Biochemist: The target is an Ig-like domain-containing protein from Actinomycetes, possibly just one domain of it, and the binder is a nanobody.

Target sequence: MLNRAQFVRRTAATVAGVALAATGFGVAGALQANAAVTQPVAAPVAVKTITIKSDKATAKAWAKVSFSGKTTGIAKNTVVQVQRFENGKWVNFPATTKVTAKSTYSVWVQSGRVGVNKFRVLSAKTASAAVNVTITK

Starting nanobody: EVQLVESGGGVVQPGGSLRLSCVASRINVKDYYMAWYRQTPGNQRDWLATIASGSGTLYADSVKGRFTVSRDNAKNTVYLQMNSLRPEDTALYYCRDMRKSYWGQGTLVTVSS

Predicted structure:
């Protein structure tokens, strides 16, 4: 075998990038065993976004705070994970929901940690901006 | 007063499974963080798992992958599914609303041959 080249000598990498889209027909390949074959251009990677708003900027300890927002490029039923900033790192908070058919989400949290708490949401490896919620006694 | 009643404990062999239940009254379990703890004699209570809004959960490293916390809002009940049980899981198990500082009687789990 080889050669990989042999069954396989396929290729025709054609990219929408710099040079390949227009030249797919002008390039003679070794395998055209018969023929020139252009590979499809890979589709652009879809942009994914997720927003966040909080219904409260300040809440008493253990009061509910609700986060909501909209997504782009994230499928219905994808998990939305709340995270809180703790000791220099974003850690998972025990609050999740799923993206709706309308590309929205809503989820609530409670915290007894007095002071400014930073929250965000993560979905499809895409994070929202952070929001601050000040928790009082 | 809010009441949380744990049940489902018993004696089981190593490698076995049990499901604990926590039935709540006077609160809706969907509206609060609910958690499971356990205690062995002479030790402090150890946190095991928390369930909050949606299906959001968090687990202690000692039980992650073996225990699953869940909730049935219609029955106002929180569950702890315990799989692959080990002798060191022998303890008194409690549920609680994360806002409260008091404990009920718990349910005893014994894992032994």
């Amino acid at each position: 075998m080889l050669n990989r080249a042999q069954f396989v000598r396929r290729t025709a990498a054609t990219v929408a990038g710099v040079a390949l889209a227009a030249t797919g027909f002008g390039v003679a390949g070794a395998l055209q065993a018969n023929a020139a074959v252009t590979q499809p251009v890979a589709a652009p990677v879809a942009v994914k976004t997720i927003t966040i708003k909080s219904d409260k900027a300040t809440a008493k300890a253990w009061a509910k705070v609700s986060f909501s927002g909209k997504t782009t490029g994230i499928a219905k039923n994808t998990v939305v994970q709340v995270q809180r900033f703790e000791n220099g790192k974003w850690v998972n908070f025990p609050a999740t929901t799923k993206v709706t058919a309308k590309s929205t989400y809503s989820v609530w949290v409670q915290s007894g940690r007095v002071g400014v708490n930073k929250f965000r949401v993560l979905s499809a490896k895409t994070a929202s901006a952070a929001v601050n919620v000040t928790i009082t006694k | 007063e809010v009441q949380l009643v744990e049940s489902g404990g018993g004696v089981v062999q190593p490698g076995g499974s049990l499901r604990l239940s926590c039935v709540a009254s006077r609160i809706n379990v969907k509206d609060y963080y609910m958690a499971w703890y356990r205690q062995t004699p002479g030790n402090q209570r150890d946190w095991l798992a928390t369930i909050a809004s949606g299906s959001g959960t968090l687990y202690a490293d000692s039980v992650k992958g073996r225990f699953t916390v869940s909730r049935d809002n219609a029955k106002n009940t929180v569950y702890l599914q315990m799989n692959s049980l080990r002798p060191e899981d022998t303890a008194l198990y409690y549920c609680r609303d994360m806002r409260k500082s008091y404990w009920g009687q718990g349910t005893l789990v014994t894992v032994s041959s």

Where does the nanobody sit?

Structural biologist: On a patch made of the target's strand residues Asn92, Thr96, Val107, Trp108 and Val109 and its loop residues Trp62, Lys64, Phe93, Pro94, Ala95 and Gln110. Numbering runs sequentially along each chain, without an antibody scheme. All structures and binding changes here come from computation, not from laboratory measurement. Each design is compared with the parent, meaning the best design so far.

Biochemist: Take S53R, in the binder's CDR2. What does the serine do?

Structural biologist: Ser53 forms a backbone-to-backbone hydrogen bond with the target's Thr96, lies against Trp108 and hydrogen bonds to that tryptophan's backbone. The change is predicted to destabilize the complex greatly. The design has no reliable placement on the target, so there are no new contacts to describe. A serine that reaches the target's main chain probably sits too close to leave room for arginine.

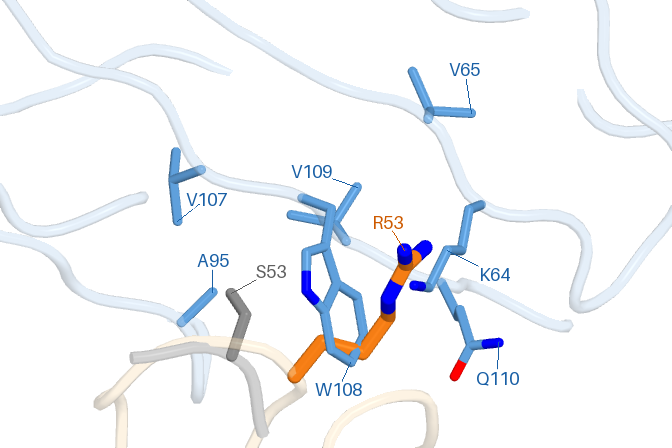
S53R is overlaid on the parent's pose near target Ala95, Val107 and Trp108, with the old side chain gray, the new one orange and the target's residues blue. The close-ups each come from a single predicted structure, whose polar contacts are dashed; only those that persist from model to model count as bonds in the text.

Biochemist: What about K30M/T57I?

Structural biologist: The binder's Lys30, in CDR1, only grazes the target's Trp108, and Thr57, in CDR2, only grazes Pro94. The predicted effect is strongly negative, and the pose becomes uncertain. Both changes replace polar side chains with hydrophobic ones, but such faint contacts don't explain the loss, and neither change can be singled out.

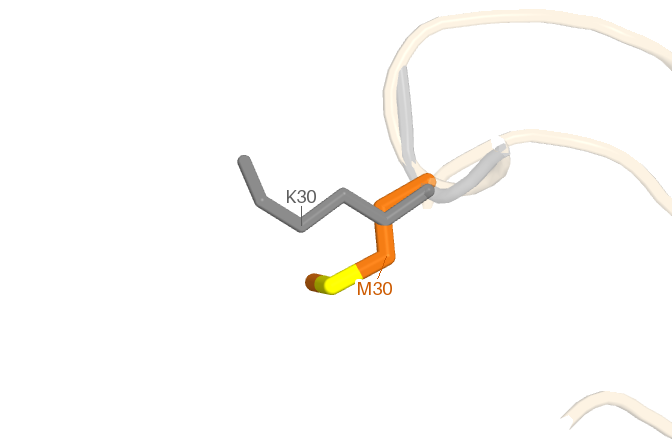
K30M is overlaid on the parent's pose, with no target residue near enough to be drawn.

Biochemist: And A52D?

Structural biologist: The methyl group of the binder's Ala52, in CDR2, rests on the target's Pro94. Aspartate there is predicted to destabilize the complex severely, leaving no dependable pose. The likely problem is a larger, charged group pressed against a nonpolar ring, which cannot make up for the water a carboxylate gives up.

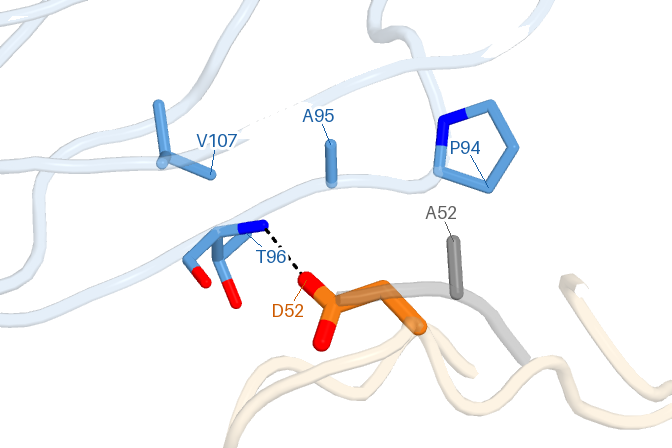
A52D is shown with target Pro94, Ala95, Thr96 and Val107.

Biochemist: How does L58V fare, with one hydrophobic residue replacing another?

Structural biologist: The binder's Leu58 makes light contact with the target's Asn92 and Pro94. The predicted effect is negative and large, with no convincing arrangement of the chains. Valine is shorter and branches nearer the backbone, so it may miss Pro94 or disturb CDR2, though the light contacts hardly account for so large a drop.

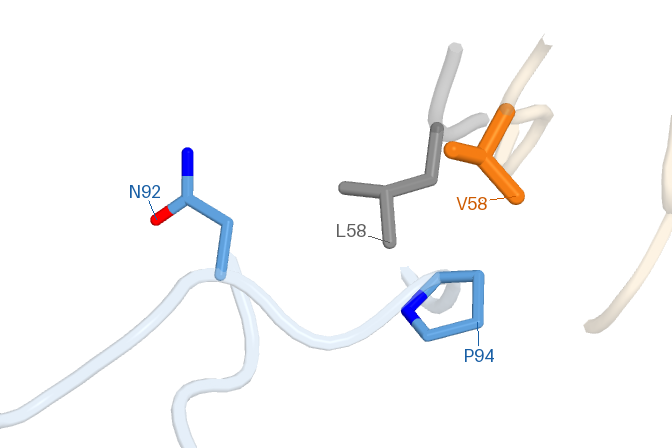
L58V is shown with target Asn92 and Pro94.

Biochemist: What happens with A52M/T57W?

Structural biologist: Both binder residues meet the target's Pro94, Ala52 snugly and Thr57 only just. The pair is predicted to destabilize the complex substantially, and the binding mode is unresolved. Added bulk may hold CDR2 away from the target. That would fit the aspartate result at position 52, but the tryptophan could also be responsible.

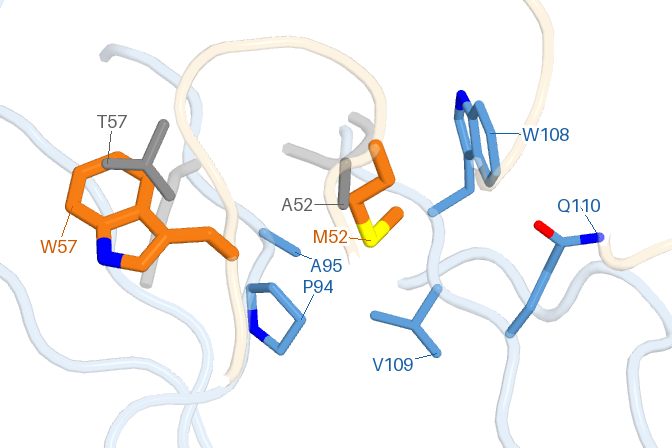
A52M/T57W is shown with target Pro94, Ala95, Trp108, Val109 and Gln110.

Biochemist: D31R reverses a charge in CDR1. What does the aspartate face?

Structural biologist: The target's Lys64, which it lies against and pairs with in a salt bridge. The predicted effect is sharply negative, and no trustworthy pose remains. Arginine would remove the attraction and bring two positive charges together, which plausibly explains the result.

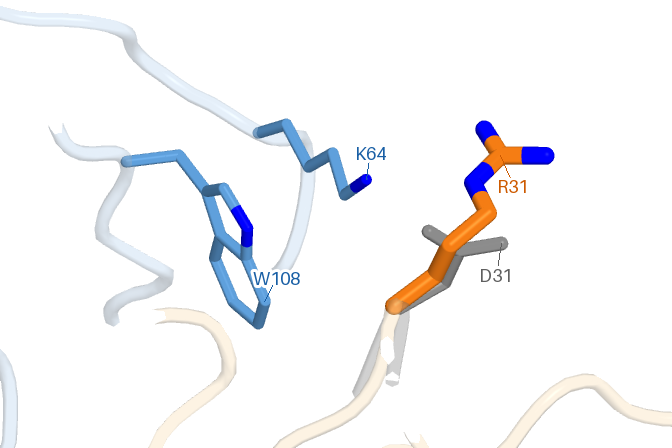
D31R is overlaid on the parent's pose beside target Lys64 and Trp108.

Biochemist: What do Y33E/S53K replace?

Structural biologist: The binder's Tyr33, in CDR1, nestles among the target's Phe93, Pro94, Trp108, Val109 and Gln110. Its backbone hydrogen bonds to Gln110, and its hydroxyl to that residue's backbone. Ser53 holds Thr96 and Trp108, as before. Together the changes are predicted to destabilize the complex greatly, with no settled position for the nanobody. Glutamate would trade a broad aromatic surface for a charge in largely nonpolar surroundings, while lysine probably crowds the site as arginine would. Either might be enough.

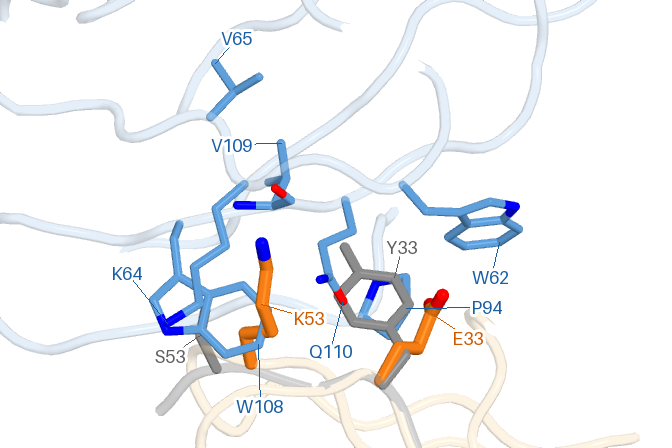
Y33E/S53K is overlaid on the parent's pose, with target residues including Lys64, Pro94, Trp108, Val109 and Gln110.

Biochemist: How about S53T/L58P?

Structural biologist: Ser53 is hydrogen bonded to the target's Thr96 and Trp108, while Leu58 brushes Asn92 and Pro94. Here the predicted effect is very negative, and the pose is unreliable. Threonine keeps the hydroxyl but adds a methyl that may not fit. Proline removes a backbone NH and could distort the binder's strand. With both present, we can't tell whether threonine alone would be tolerated.

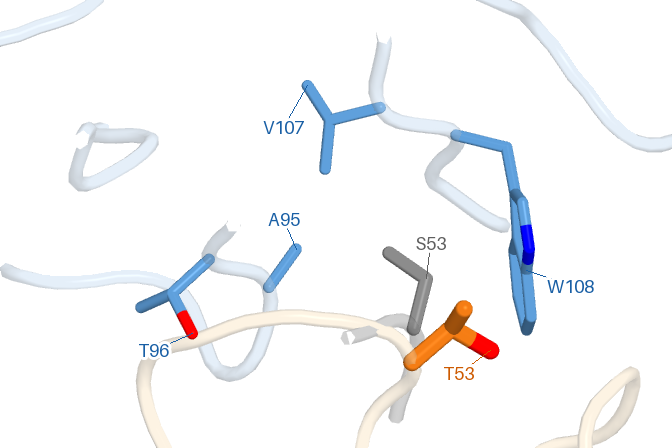
S53T, overlaid on the parent's pose, is shown with target Ala95, Thr96, Val107 and Trp108.

Biochemist: What does L58F do on its own?

Structural biologist: It replaces that same glancing contact with the target's Asn92 and Pro94, and is predicted to destabilize the complex markedly. No credible pose emerges. Since a smaller and a larger hydrophobic side chain both fare badly, leucine's particular shape may matter, though its contacts don't reveal why.

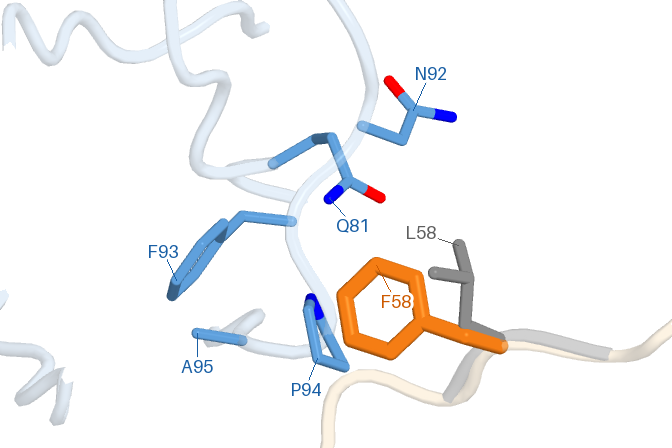
L58F is overlaid on the parent's pose among target Gln81, Asn92, Phe93, Pro94 and Ala95.

Biochemist: And S53Y, which puts an aromatic ring near the target's tryptophan?

Structural biologist: The serine it replaces touches Trp108 and bonds to the main chain of both Trp108 and Thr96. The predicted effect is heavily negative, with the nanobody's placement left in doubt. Tyrosine's hydroxyl sits much farther from the backbone than serine's, so it is unlikely to make the same bond, and the ring probably lacks room. Size is what it shares with arginine.

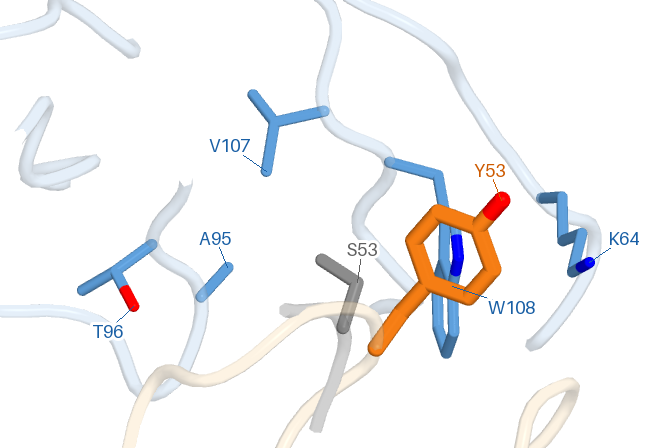
S53Y is overlaid on the parent's pose near target Lys64, Ala95, Thr96, Val107 and Trp108.

Biochemist: Where do V29I/S101G fall?

Structural biologist: Val29 is in the binder's CDR1 and Ser101 in its CDR3, and neither has a consistent contact with the target. The pair is predicted to destabilize the complex considerably, without a well-defined pose. Contacts offer no explanation. Altered loop packing or flexibility is possible, but that is conjecture.

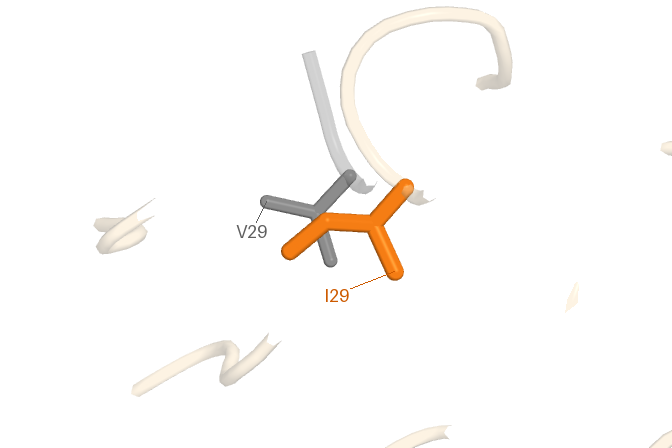
V29I is shown, with no target residue within drawing range.

Biochemist: What about S53F/L58M?

Structural biologist: This replaces the serine bonded to the target's Thr96 and Trp108 and the leucine skimming Asn92 and Pro94. A large negative effect is predicted, and the pose is again uncertain. Phenylalanine is bulky and has no hydroxyl, so the result fits the other changes at position 53, but methionine's share is unknown. The parent is still the starting nanobody.

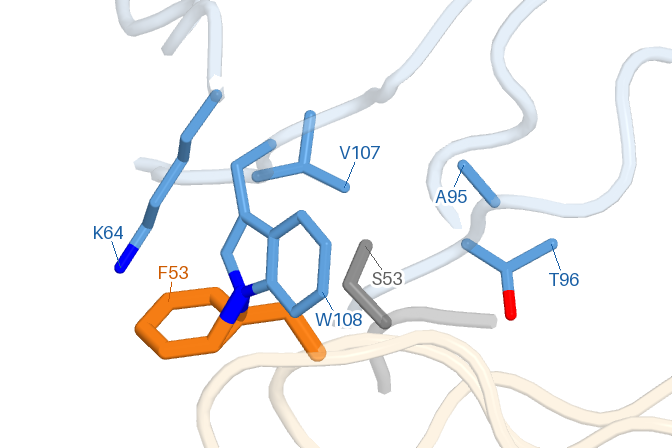
S53F is shown with target Lys64, Ala95, Thr96, Val107 and Trp108.

Biochemist: And Y32R/A52G?

Structural biologist: The binder's Tyr32, in CDR1, lightly touches the target's Trp108 and Gln110, and Ala52 rests on Pro94. This design is predicted to stabilize the complex, and it becomes the parent.

Arg32 keeps the same faint contacts, and Gly52 now only brushes Pro94. The gains appear next door, where the binder's Ser53 adds a backbone-to-backbone hydrogen bond with Pro94, contact with Ala95 and a hydrogen bond to the Trp108 side chain. The binder's Ser55 loses its side-chain hydrogen bond to Thr96. Removing the methyl may let CDR2 settle closer, which would fit the poor showing of larger residues at position 52. Neither change appears alone, however, so the credit belongs to the pair.

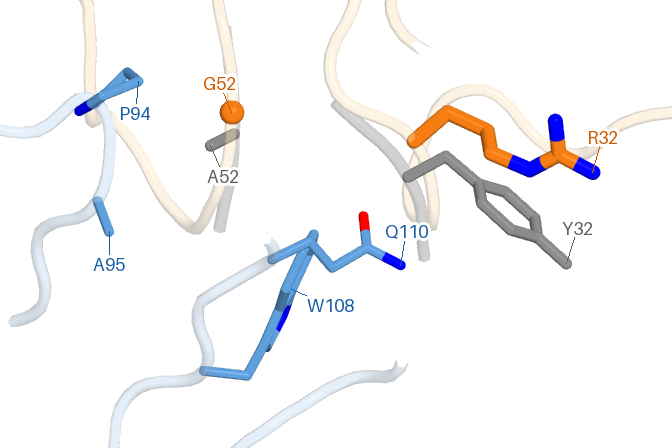
Y32R/A52G is shown with target Pro94, Ala95, Trp108 and Gln110.

Biochemist: From that parent, how does R32S/G56E do?

Structural biologist: Arg32 sits at the fringe of the target's Trp108 and Gln110, and Gly56, in CDR2, hydrogen bonds through its backbone to Thr96. The changes are predicted to destabilize the complex strongly, and no reliable pose results. Glycine permits tight turns and close approaches that glutamate may not, although losing the arginine could also contribute.

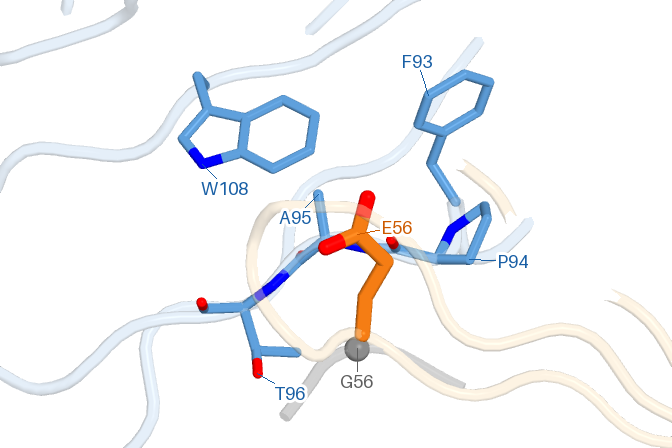
G56E is overlaid on the parent's pose near target Phe93, Pro94, Ala95, Thr96 and Trp108.

Biochemist: And S53M/G56E?

Structural biologist: In this parent, Ser53 bonds to the target's Pro94, Thr96 and Trp108 and lies against Ala95 and Trp108, while Gly56 bonds to Thr96. The predicted effect is deeply negative, with the binding mode undetermined. Methionine cannot supply serine's hydroxyl bonds, and both replacements add bulk where the backbones meet. G56E is suspect in both of its designs, but is never isolated.

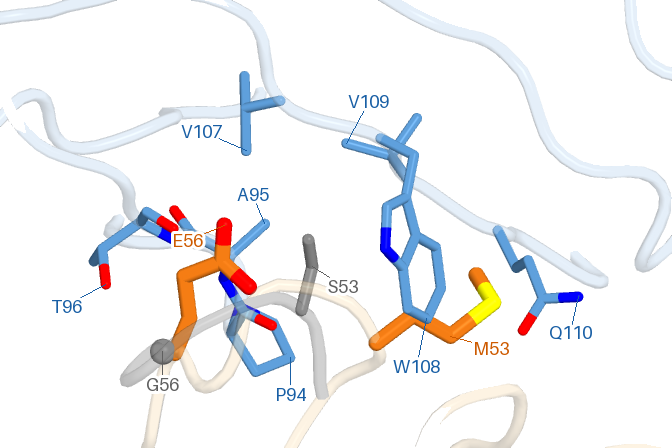
S53M/G56E is overlaid on the parent's pose, with target residues including Pro94, Ala95, Thr96 and Trp108.

Biochemist: What about R99P, in CDR3?

Structural biologist: The binder's Arg99 leans on the target's Trp62. Proline is predicted to stabilize the complex, and the change is kept. Pro99 still lies against Trp62, and the binder's Tyr33 gains a backbone hydrogen bond to Gln110 relative to the parent, restoring one seen in the starting design. Proline rings pack well on aromatic faces, and a stiffer CDR3 may help position the neighboring CDR1.

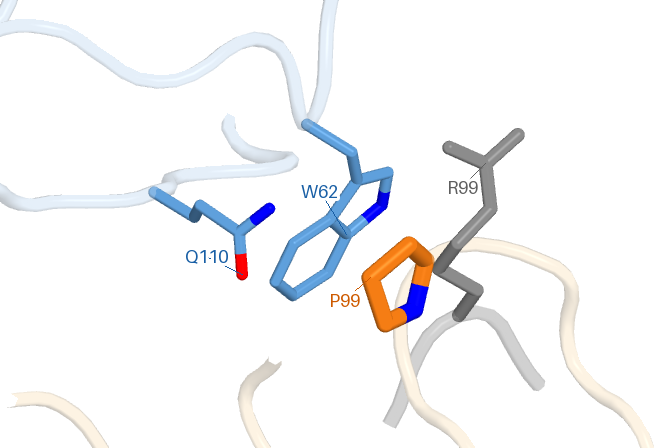
R99P is shown with target Trp62 and Gln110.

Biochemist: Which design comes out best overall?

Structural biologist: The one carrying Y32R/A52G/R99P. It has a confidently modelled interface and is predicted to stabilize the complex greatly relative to the start.

Final sequence: EVQLVESGGGVVQPGGSLRLSCVASRINVKDRYMAWYRQTPGNQRDWLATIGSGSGTLYADSVKGRFTVSRDNAKNTVYLQMNSLRPEDTALYYCRDMPKSYWGQGTLVTVSS

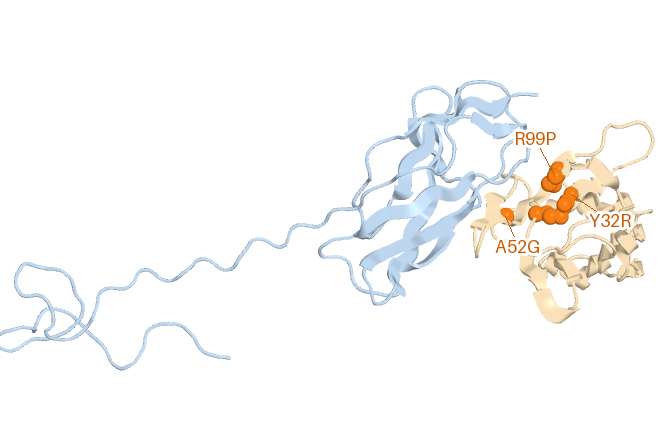
The whole final complex has the target in pale blue, the binder in pale orange and the side chains that differ from the start as orange spheres.

Biochemist: So what does this target want from a binder?

Structural biologist: The predictions favor a compact CDR2 that hydrogen bonds closely with the target's stretch from Pro94 to Thr96. The binder's Ser53 is central, small enough to fit and able to bond to Trp108 too, while the backbones of Ser55 and Gly56 engage Thr96. Glycine at 52 is favored together with arginine at 32. Thr50 and Leu58 cover the target's Pro94.

In CDR1, they favor an acidic residue at 31 opposite the target's Lys64, and retain aromatic Tyr33, which finally spans Trp62, Phe93, Pro94, Trp108, Val109 and Gln110. In CDR3, they favor nonpolar packing on the target's Trp62, supplied by Met98 and Pro99.

They disfavor bulk or charge at binder positions 52 and 53, a positive charge at 31, and valine or phenylalanine at 58. Glutamate at 33 or 56 also looks risky, though that evidence comes only from paired changes.